The binder covers a mostly helical face of its target, an HPt domain-containing protein from Streptomyces. Arginines and aspartates dot this surface, alongside a nonpolar patch of proline, alanine, tryptophan and leucine. The binder, a 63-residue minibinder, meets it with two helices and a loop.

Target sequence: MHDPTPYAIHLADSIAIQLGQLSELLAQASPQQAAQILGQVLDLDDGILGRITGLMSTGSRFAKTHSERGILPPAVWLAVGRAANELDAVGRDLDEHVGTLRALAEAPVSTRSASPAPVASALVVRRRR

Starting design: MSRRERLHAEIVQDNIDQLDYLREQLRKLAETEDEEERAEIEEEIAEILDELAFDPEVIAYLQ

Co-folded model of the target and the binder:
Amino acid sequence: MHDPTPYAIHLADSIAIQLGQLSELLAQASPQQAAQILGQVLDLDDGILGRITGLMSTGSRFAKTHSERGILPPAVWLAVGRAANELDAVGRDLDEHVGTLRALAEAPVSTRSASPAPVASALVVRRRR
Amino acid sequence: MSRRERLHAEIVQDNIDQLDYLREQLRKLAETEDEEERAEIEEEIAEILDELAFDPEVIAYLQ
């Protein structure tokens, strides 16, 4: 059985590259496409955010176990555990908006172009569509 | 229970475990008379307090 560490590091590097590529795709996407992409990213069970949160939770368990053995300082456990908790809270907060994203992703072709009205219309919070 | 719900429960439990670790350090401090050992325990307690996240479910556990 070979050491899997080089493979795991390569996997982490590959994931980071692909996240950058996904960010570029999102930046160039139409509103409907961007909503579809974000909806997938934010999916609580299968999305990227949930998976990263799970990775941090696994890391926290590792750090806890090794702090109990004196191999790692407890500070690592505490910091990674906090990161997992904060990511989990962010994911739950963002889940409130997944329905809005789904609706935009499924919107008909019709334009959502703003009225030609000036800044005053923008101040009327046109974000309330 | 969904995967997300299981993950959340694990994260809450880990934070509760961190509170139990804090309680153990407070107990050790109450039992320790040597000033150098007390200073080390006090430093650890300060670090724990700096890193603890206070989720509503965790706050409820403290009540």

All structures and outcomes here are computed, and none has been confirmed by experiment. Each variant makes replacements in the running best, which at first is the starting design.

## Variant 1: positions 7 and 11

In p.Leu7Ile/p.Ile11Lys, the binder's first helix changes. Leu7 rests on target Thr53 and Gly54, and Ile11 on target Ala84, Asn85 and Asp88. This form is predicted to perform far worse than the running best. No reliable pose emerges, though either replacement could disturb the fit between helices.

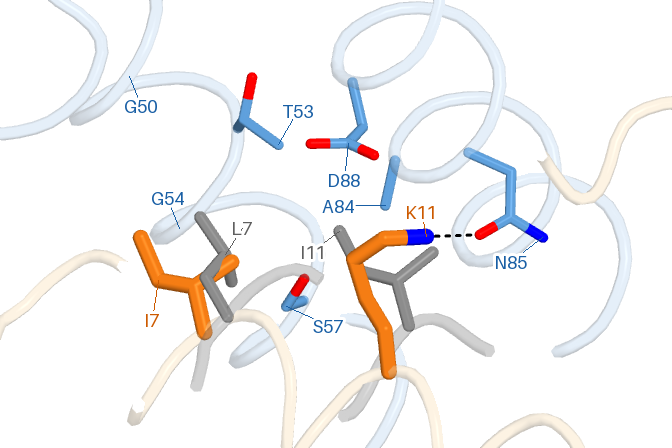
Binder p.Leu7Ile/p.Ile11Lys near target Thr53, Gly54 and Asp88, with old side chains gray, new ones orange and target residues blue. Dashes in these pictures mark polar contacts in a single prediction; some don't hold up in repeat predictions, and the text doesn't count them.

## Variant 2: positions 17 and 47

Binder Asp17 lies against target Lys64 and Trp77, and binder Glu47 against target Ala75. With p.Asp17Val/p.Glu47Arg, affinity is expected to decrease. The new placement is uncertain, but losing two acids may be costly opposite so many basic residues.

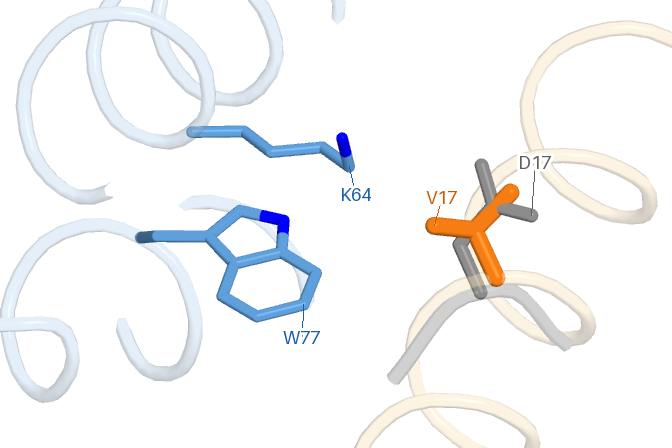
Binder p.Asp17Val beside target Lys64 and Trp77.

## Variant 3: positions 8, 11, 44 and 51

Besides changing Ile11, p.His8Met/p.Ile11Thr/p.Glu44Lys/p.Glu51Val replaces His8, hydrogen-bonded to target Asp88; Glu44, grazing target Pro74; and Glu51, resting on target Leu78. Predicted binding falls far short of the running best. Without a dependable pose, the cause stays open.

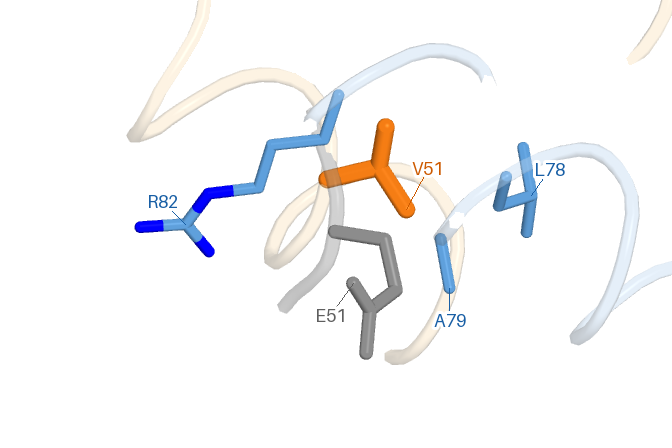
Binder p.Glu51Val, laid onto the earlier design's pose, near target Leu78 and Arg82.

## Variant 4: positions 14, 35, 50 and 53

Binder Asp14 hydrogen-bonds to target Ser60 and Trp77, while Glu35 has no steady contact. Binder Asp50 makes a backbone hydrogen bond to target Arg82, and Ala53 meets target Asn85. With p.Asp14Asn/p.Glu35Pro/p.Asp50Ala/p.Ala53Ser, modelled binding goes down. The pose is unresolved; lost negative charge or a proline in the second helix could contribute.

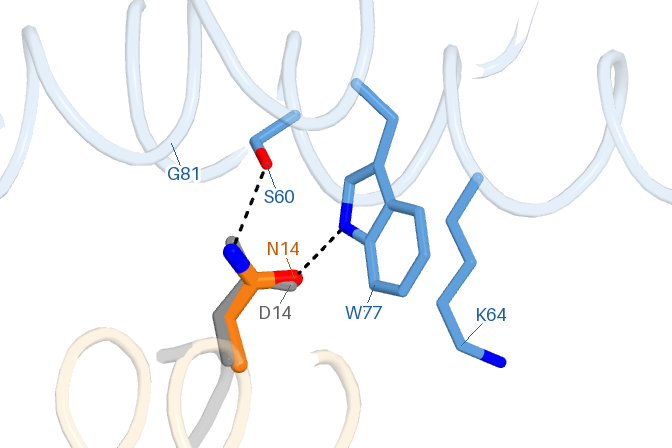
Binder p.Asp14Asn beside target Ser60 and Trp77.

## Variant 5: positions 11, 21, 23 and 47

Next, p.Ile11Leu/p.Tyr21Leu/p.Arg23Lys/p.Glu47Gln revisits binder Ile11 and Glu47. It also replaces Tyr21, which leans on target Pro74 and Trp77, and Arg23, which lacks a steady partner. The predicted direction for binding is sharply downward. No trustworthy pose remains, perhaps because leucine reproduces neither isoleucine's branching nor tyrosine's flat ring.

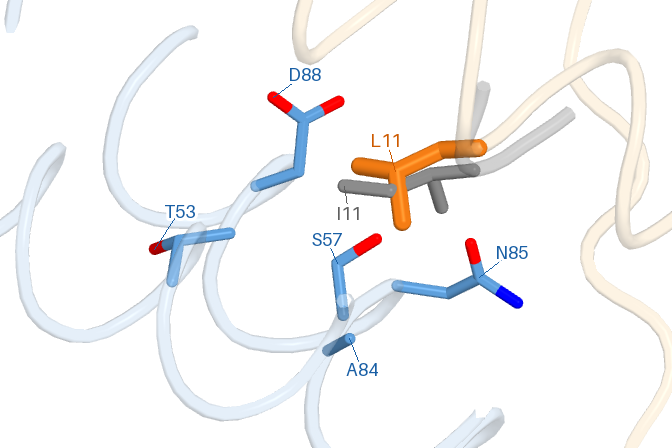
Binder p.Ile11Leu near target Ala84, Asn85 and Asp88.

## Variant 6: positions 3, 50, 51 and 53

In p.Arg3Gly/p.Asp50Pro/p.Glu51Pro/p.Ala53Leu, the outgoing Arg3 sits near the like charge of target Arg51. The other three contact target Arg82, Leu78 and Asn85, respectively. Predicted engagement of the target wanes. The binder cannot be placed confidently, and consecutive prolines may distort the end of its second helix.

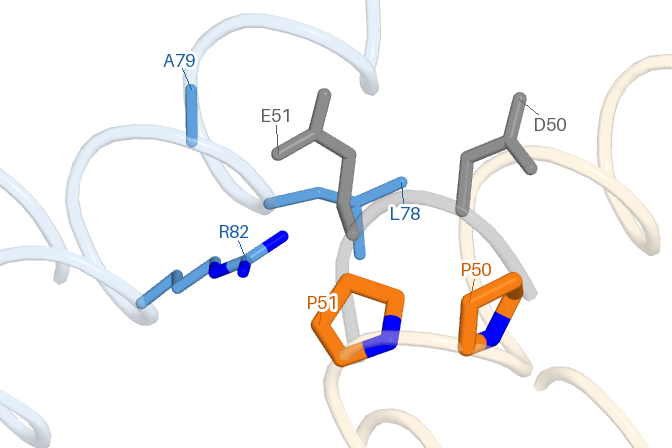
Binder p.Asp50Pro/p.Glu51Pro, laid onto the earlier design's pose, near target Leu78 and Arg82.

## Variant 7: position 18

Binder Gln18 lies on target Trp77 and Leu78. The p.Gln18Met form is predicted to perform on a par with the running best. Methionine keeps both contacts and reaches target Gly81, apparently to little benefit here. The starting design remains the running best.

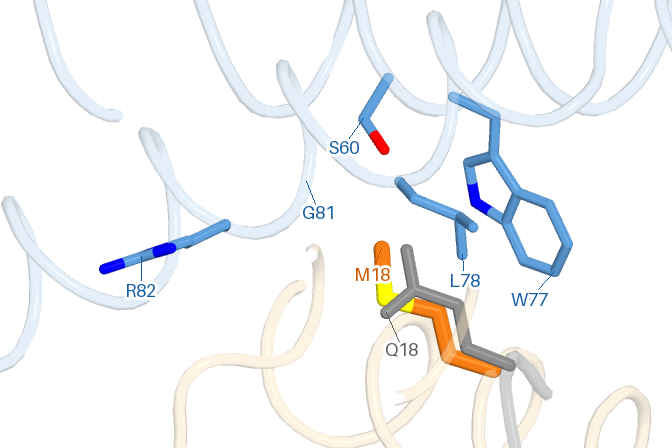
Binder p.Gln18Met beside target Trp77, Leu78 and Gly81.

## Variant 8: positions 11 and 51

The pair p.Ile11Ala/p.Glu51Gln alters Ile11, set against target Ala84, Asn85 and Asp88, and Glu51, against target Leu78. Affinity is expected to decrease greatly, and no pose is convincing. Every variant replacing Ile11 so far has fared far worse, suggesting that its shape matters, although it never changes alone.

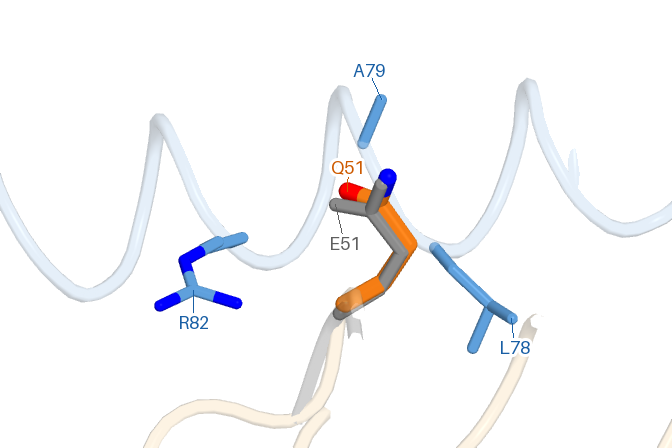
Binder p.Glu51Gln near target Leu78 and Arg82.

## Variant 9: positions 10 and 51

In p.Glu10Gln/p.Glu51Ala, two acids go: Glu10, salt-bridged to target Arg61, and Glu51, on target Leu78. The variant outperforms the running best in predicted binding, and both replacements carry forward.

Binder Gln10 hydrogen-bonds to target Ser57 and lies against target Arg61, with a backbone hydrogen bond there too. Binder Asp14 gains a hydrogen bond to that serine and a salt bridge to that arginine. Binder Ala51 touches target Leu78 and Arg82 and makes a backbone hydrogen bond to target Asn85. A smaller side chain may let the helix settle closer, though the two effects cannot be separated. Meanwhile, binder His8 loses its bond to target Asp88.

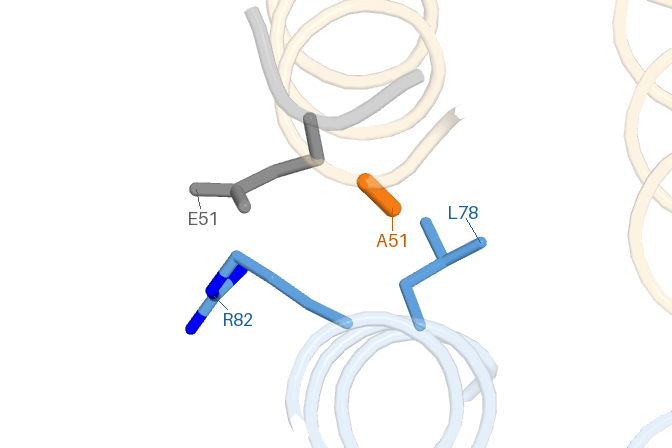
Binder p.Glu51Ala near target Leu78 and Arg82, with the old binder laid onto the new pose.

## Variant 10: positions 8 and 10

Binder His8 now lacks a steady contact, while Gln10 engages target Ser57 and Arg61. With p.His8Glu/p.Gln10Ser, computed binding drops steeply. Glu8 only brushes target Arg92, and Ser10 keeps just the bond to target Ser57. Serine may be too short to cover the arginine as glutamine does.

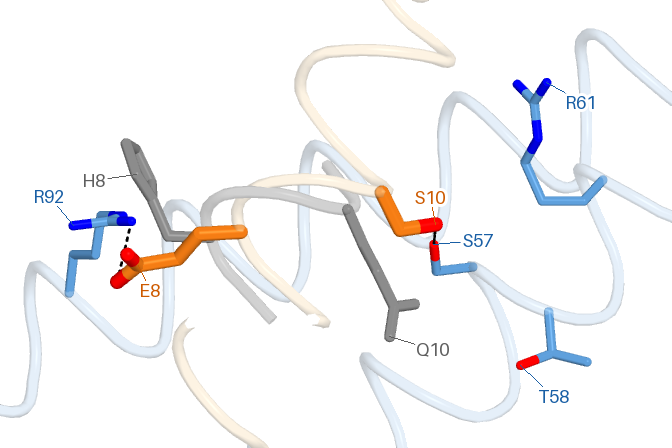
Binder p.His8Glu/p.Gln10Ser near target Ser57, Arg61 and Arg92.

## Variant 11: position 4

Binder Arg4 rests on target loop residues Leu44 and Asp45. For p.Arg4Tyr, predicted binding heads downward. Tyrosine retains those contacts and adds a hydrogen bond to target Asp88, so the loss may reflect the missing positive charge in an acidic neighborhood.

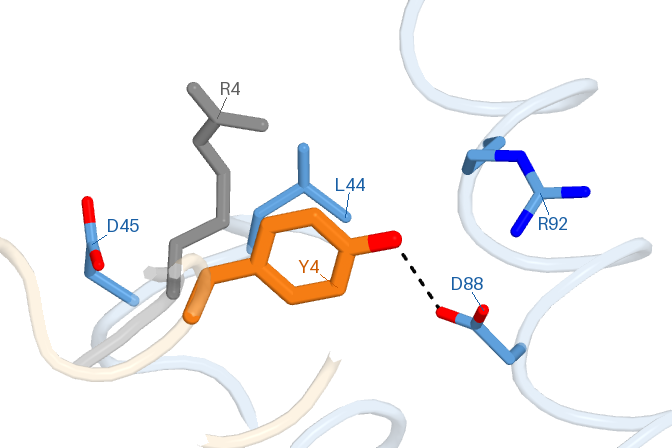
Binder p.Arg4Tyr beside target Leu44, Asp45 and Asp88.

## Variant 12: position 18

Here p.Gln18Met is made alongside binder Gln10 and Ala51, with Gln18 still on target Trp77 and Leu78. Predicted engagement intensifies greatly, making this the running best. Methionine again keeps both contacts and adds target Gly81. Its flexible, nonpolar chain plausibly suits the patch, but these contacts match variant 7 and do not explain why the benefit appears only after the other two replacements.

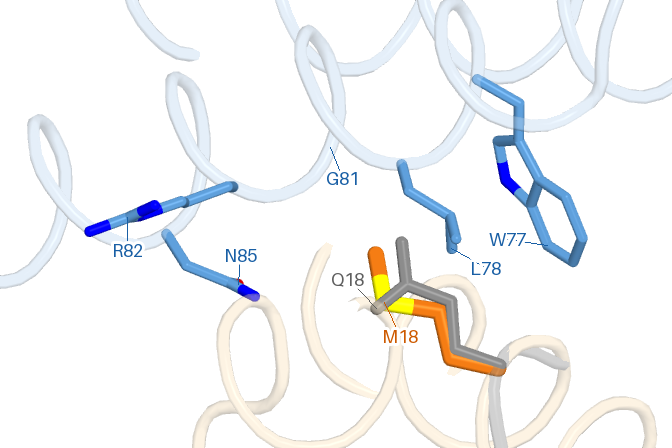
Binder p.Gln18Met near target Trp77, Leu78, Gly81 and Arg82.

## Variant 13: positions 4 and 51

Binder Arg4 now forms a salt bridge with target Asp45, and Ala51 contacts target Arg82 and Asn85. The p.Arg4Lys/p.Ala51Gln form is predicted to perform far worse than the running best. Lys4 pairs with target Asp95 instead, and Gln51 adds hydrogen bonds to the target backbone at Leu78 and Arg82. The redirected salt bridge or glutamine's bulk may outweigh those bonds.

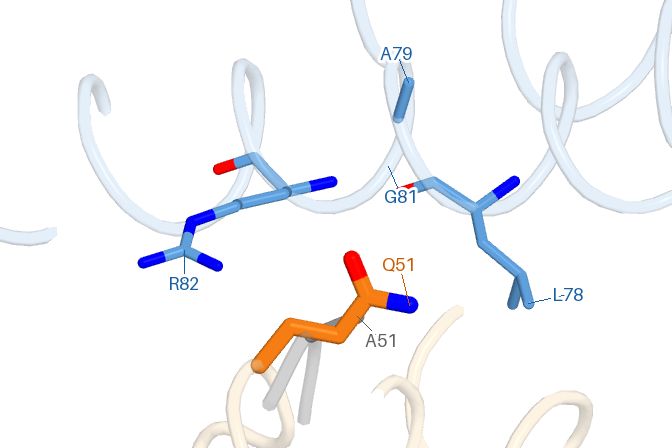
Binder p.Ala51Gln beside target Leu78 and Arg82.

## Variant 14: positions 10 and 11

Binder Gln10 lies against target Ser57 and Arg61, while Ile11 now only skims target residues including Thr53, Asn85 and Asp88. With p.Gln10Ser/p.Ile11Asn, affinity is expected to decrease sharply. Ser10 hydrogen-bonds to both of glutamine's partners without packing against them, and Asn11 makes only glancing contact. Hydrogen bonds alone may be a poor substitute for a close fit.

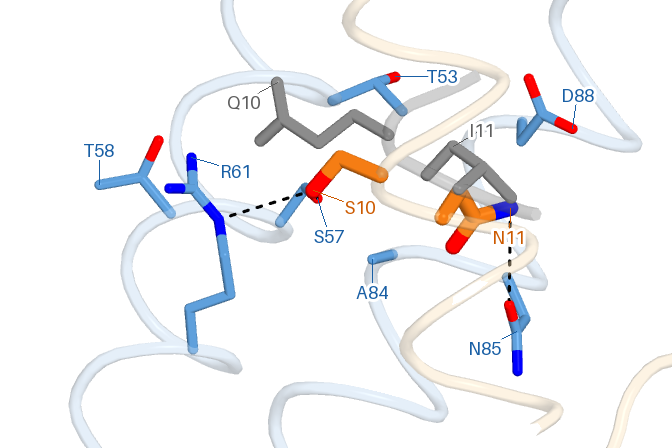
Binder p.Gln10Ser/p.Ile11Asn near target Ser57, Arg61 and Asp88.

## Variant 15: positions 2 and 14

In p.Ser2Tyr/p.Asp14Glu, the outgoing Ser2 grazes target Asp45, and Asp14 bonds to target Ser57 and Arg61. Modelled binding underperforms the running best. Tyr2 remains peripheral, while Glu14 keeps the salt bridge but moves its hydrogen bond to target Ser60. The longer acid may fit less well.

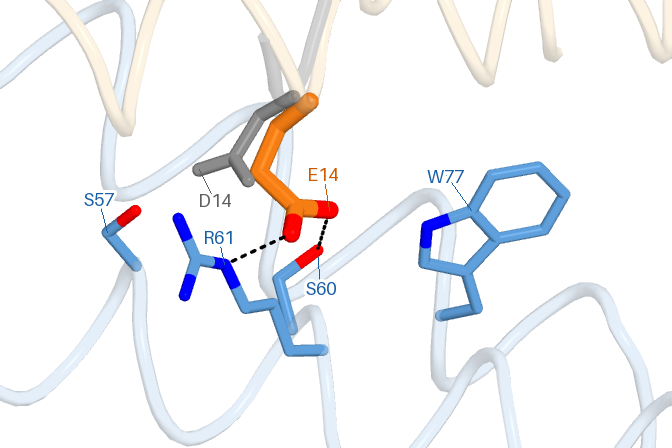
Binder p.Asp14Glu beside target Ser57, Ser60 and Arg61.

## Variant 16: positions 44, 47, 52 and 55

Binder Glu44 lightly touches target Pro74 and Leu78, Glu47 brushes target Ala75 and Leu78, and Leu52 grazes target Asn85. Binder Asp55 forms a salt bridge with target Arg92 but sits near the like charge of target Asp88. With p.Glu44Ile/p.Glu47Met/p.Leu52Val/p.Asp55Tyr, predicted binding goes up, and all four replacements are kept.

Met47 settles on target Ala75 and Tyr55 hydrogen-bonds to target Asp88, while binder Ile44 and Val52 stay marginal. Better nonpolar contact and reduced repulsion could both contribute.

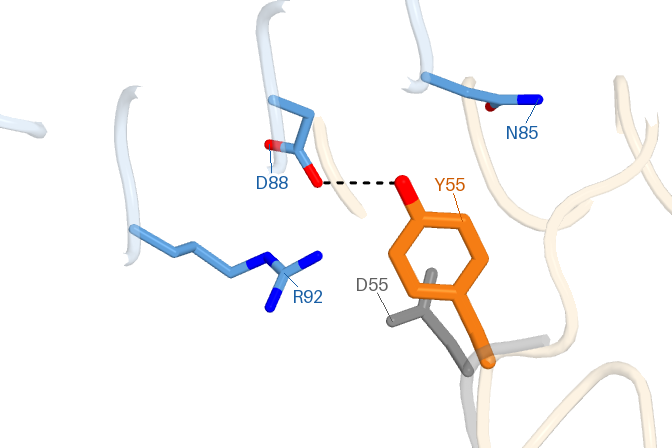
Binder p.Asp55Tyr near target Asn85, Asp88 and Arg92.

## The overall best

Variant 16 is the overall best, with a confidently modelled interface and far better predicted binding than the start. It carries p.Glu10Gln/p.Gln18Met/p.Glu44Ile/p.Glu47Met/p.Glu51Ala/p.Leu52Val/p.Asp55Tyr.

Final sequence: MSRRERLHAQIVQDNIDMLDYLREQLRKLAETEDEEERAEIEEIIAMILDAVAFYPEVIAYLQ

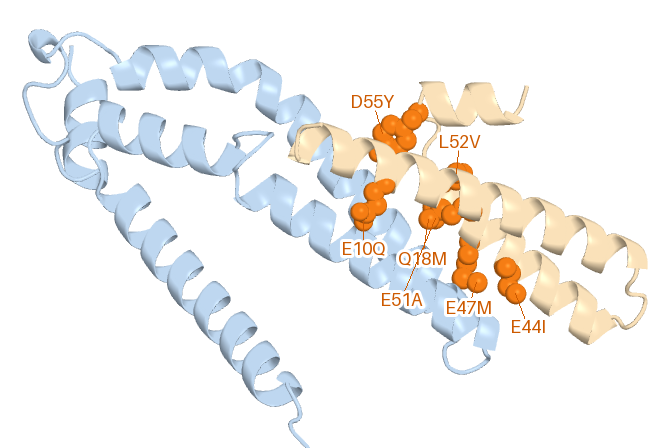
The whole final complex, with the target pale blue, the binder pale orange and side chains that differ from the start as orange spheres.

## What this target wants

Along the binder's first helix, the predictions favor Arg4 beside target Leu44 and Asp45, followed by nonpolar Leu7 and Ile11. Neutral, polar Gln10 and the short acid Asp14 share target Ser57 and Arg61.

The target patch of Pro74, Ala75, Trp77 and Leu78 is covered by nonpolar or aromatic side chains: binder Met18, Tyr21, Met47 and Ile48. Further along, the predictions favor a small Ala51 against target Arg82 and an uncharged hydrogen-bond donor, Tyr55, facing target Asp88. Only Met18 shows a gain as a single replacement, and only with Gln10 and Ala51 present.

The predictions disfavor tyrosine at binder position 4. Less certainly, because these replacements come in combinations, they also argue against replacing Ile11 or Asp14, shortening Gln10 to serine, enlarging Ala51 or putting proline in the second helix.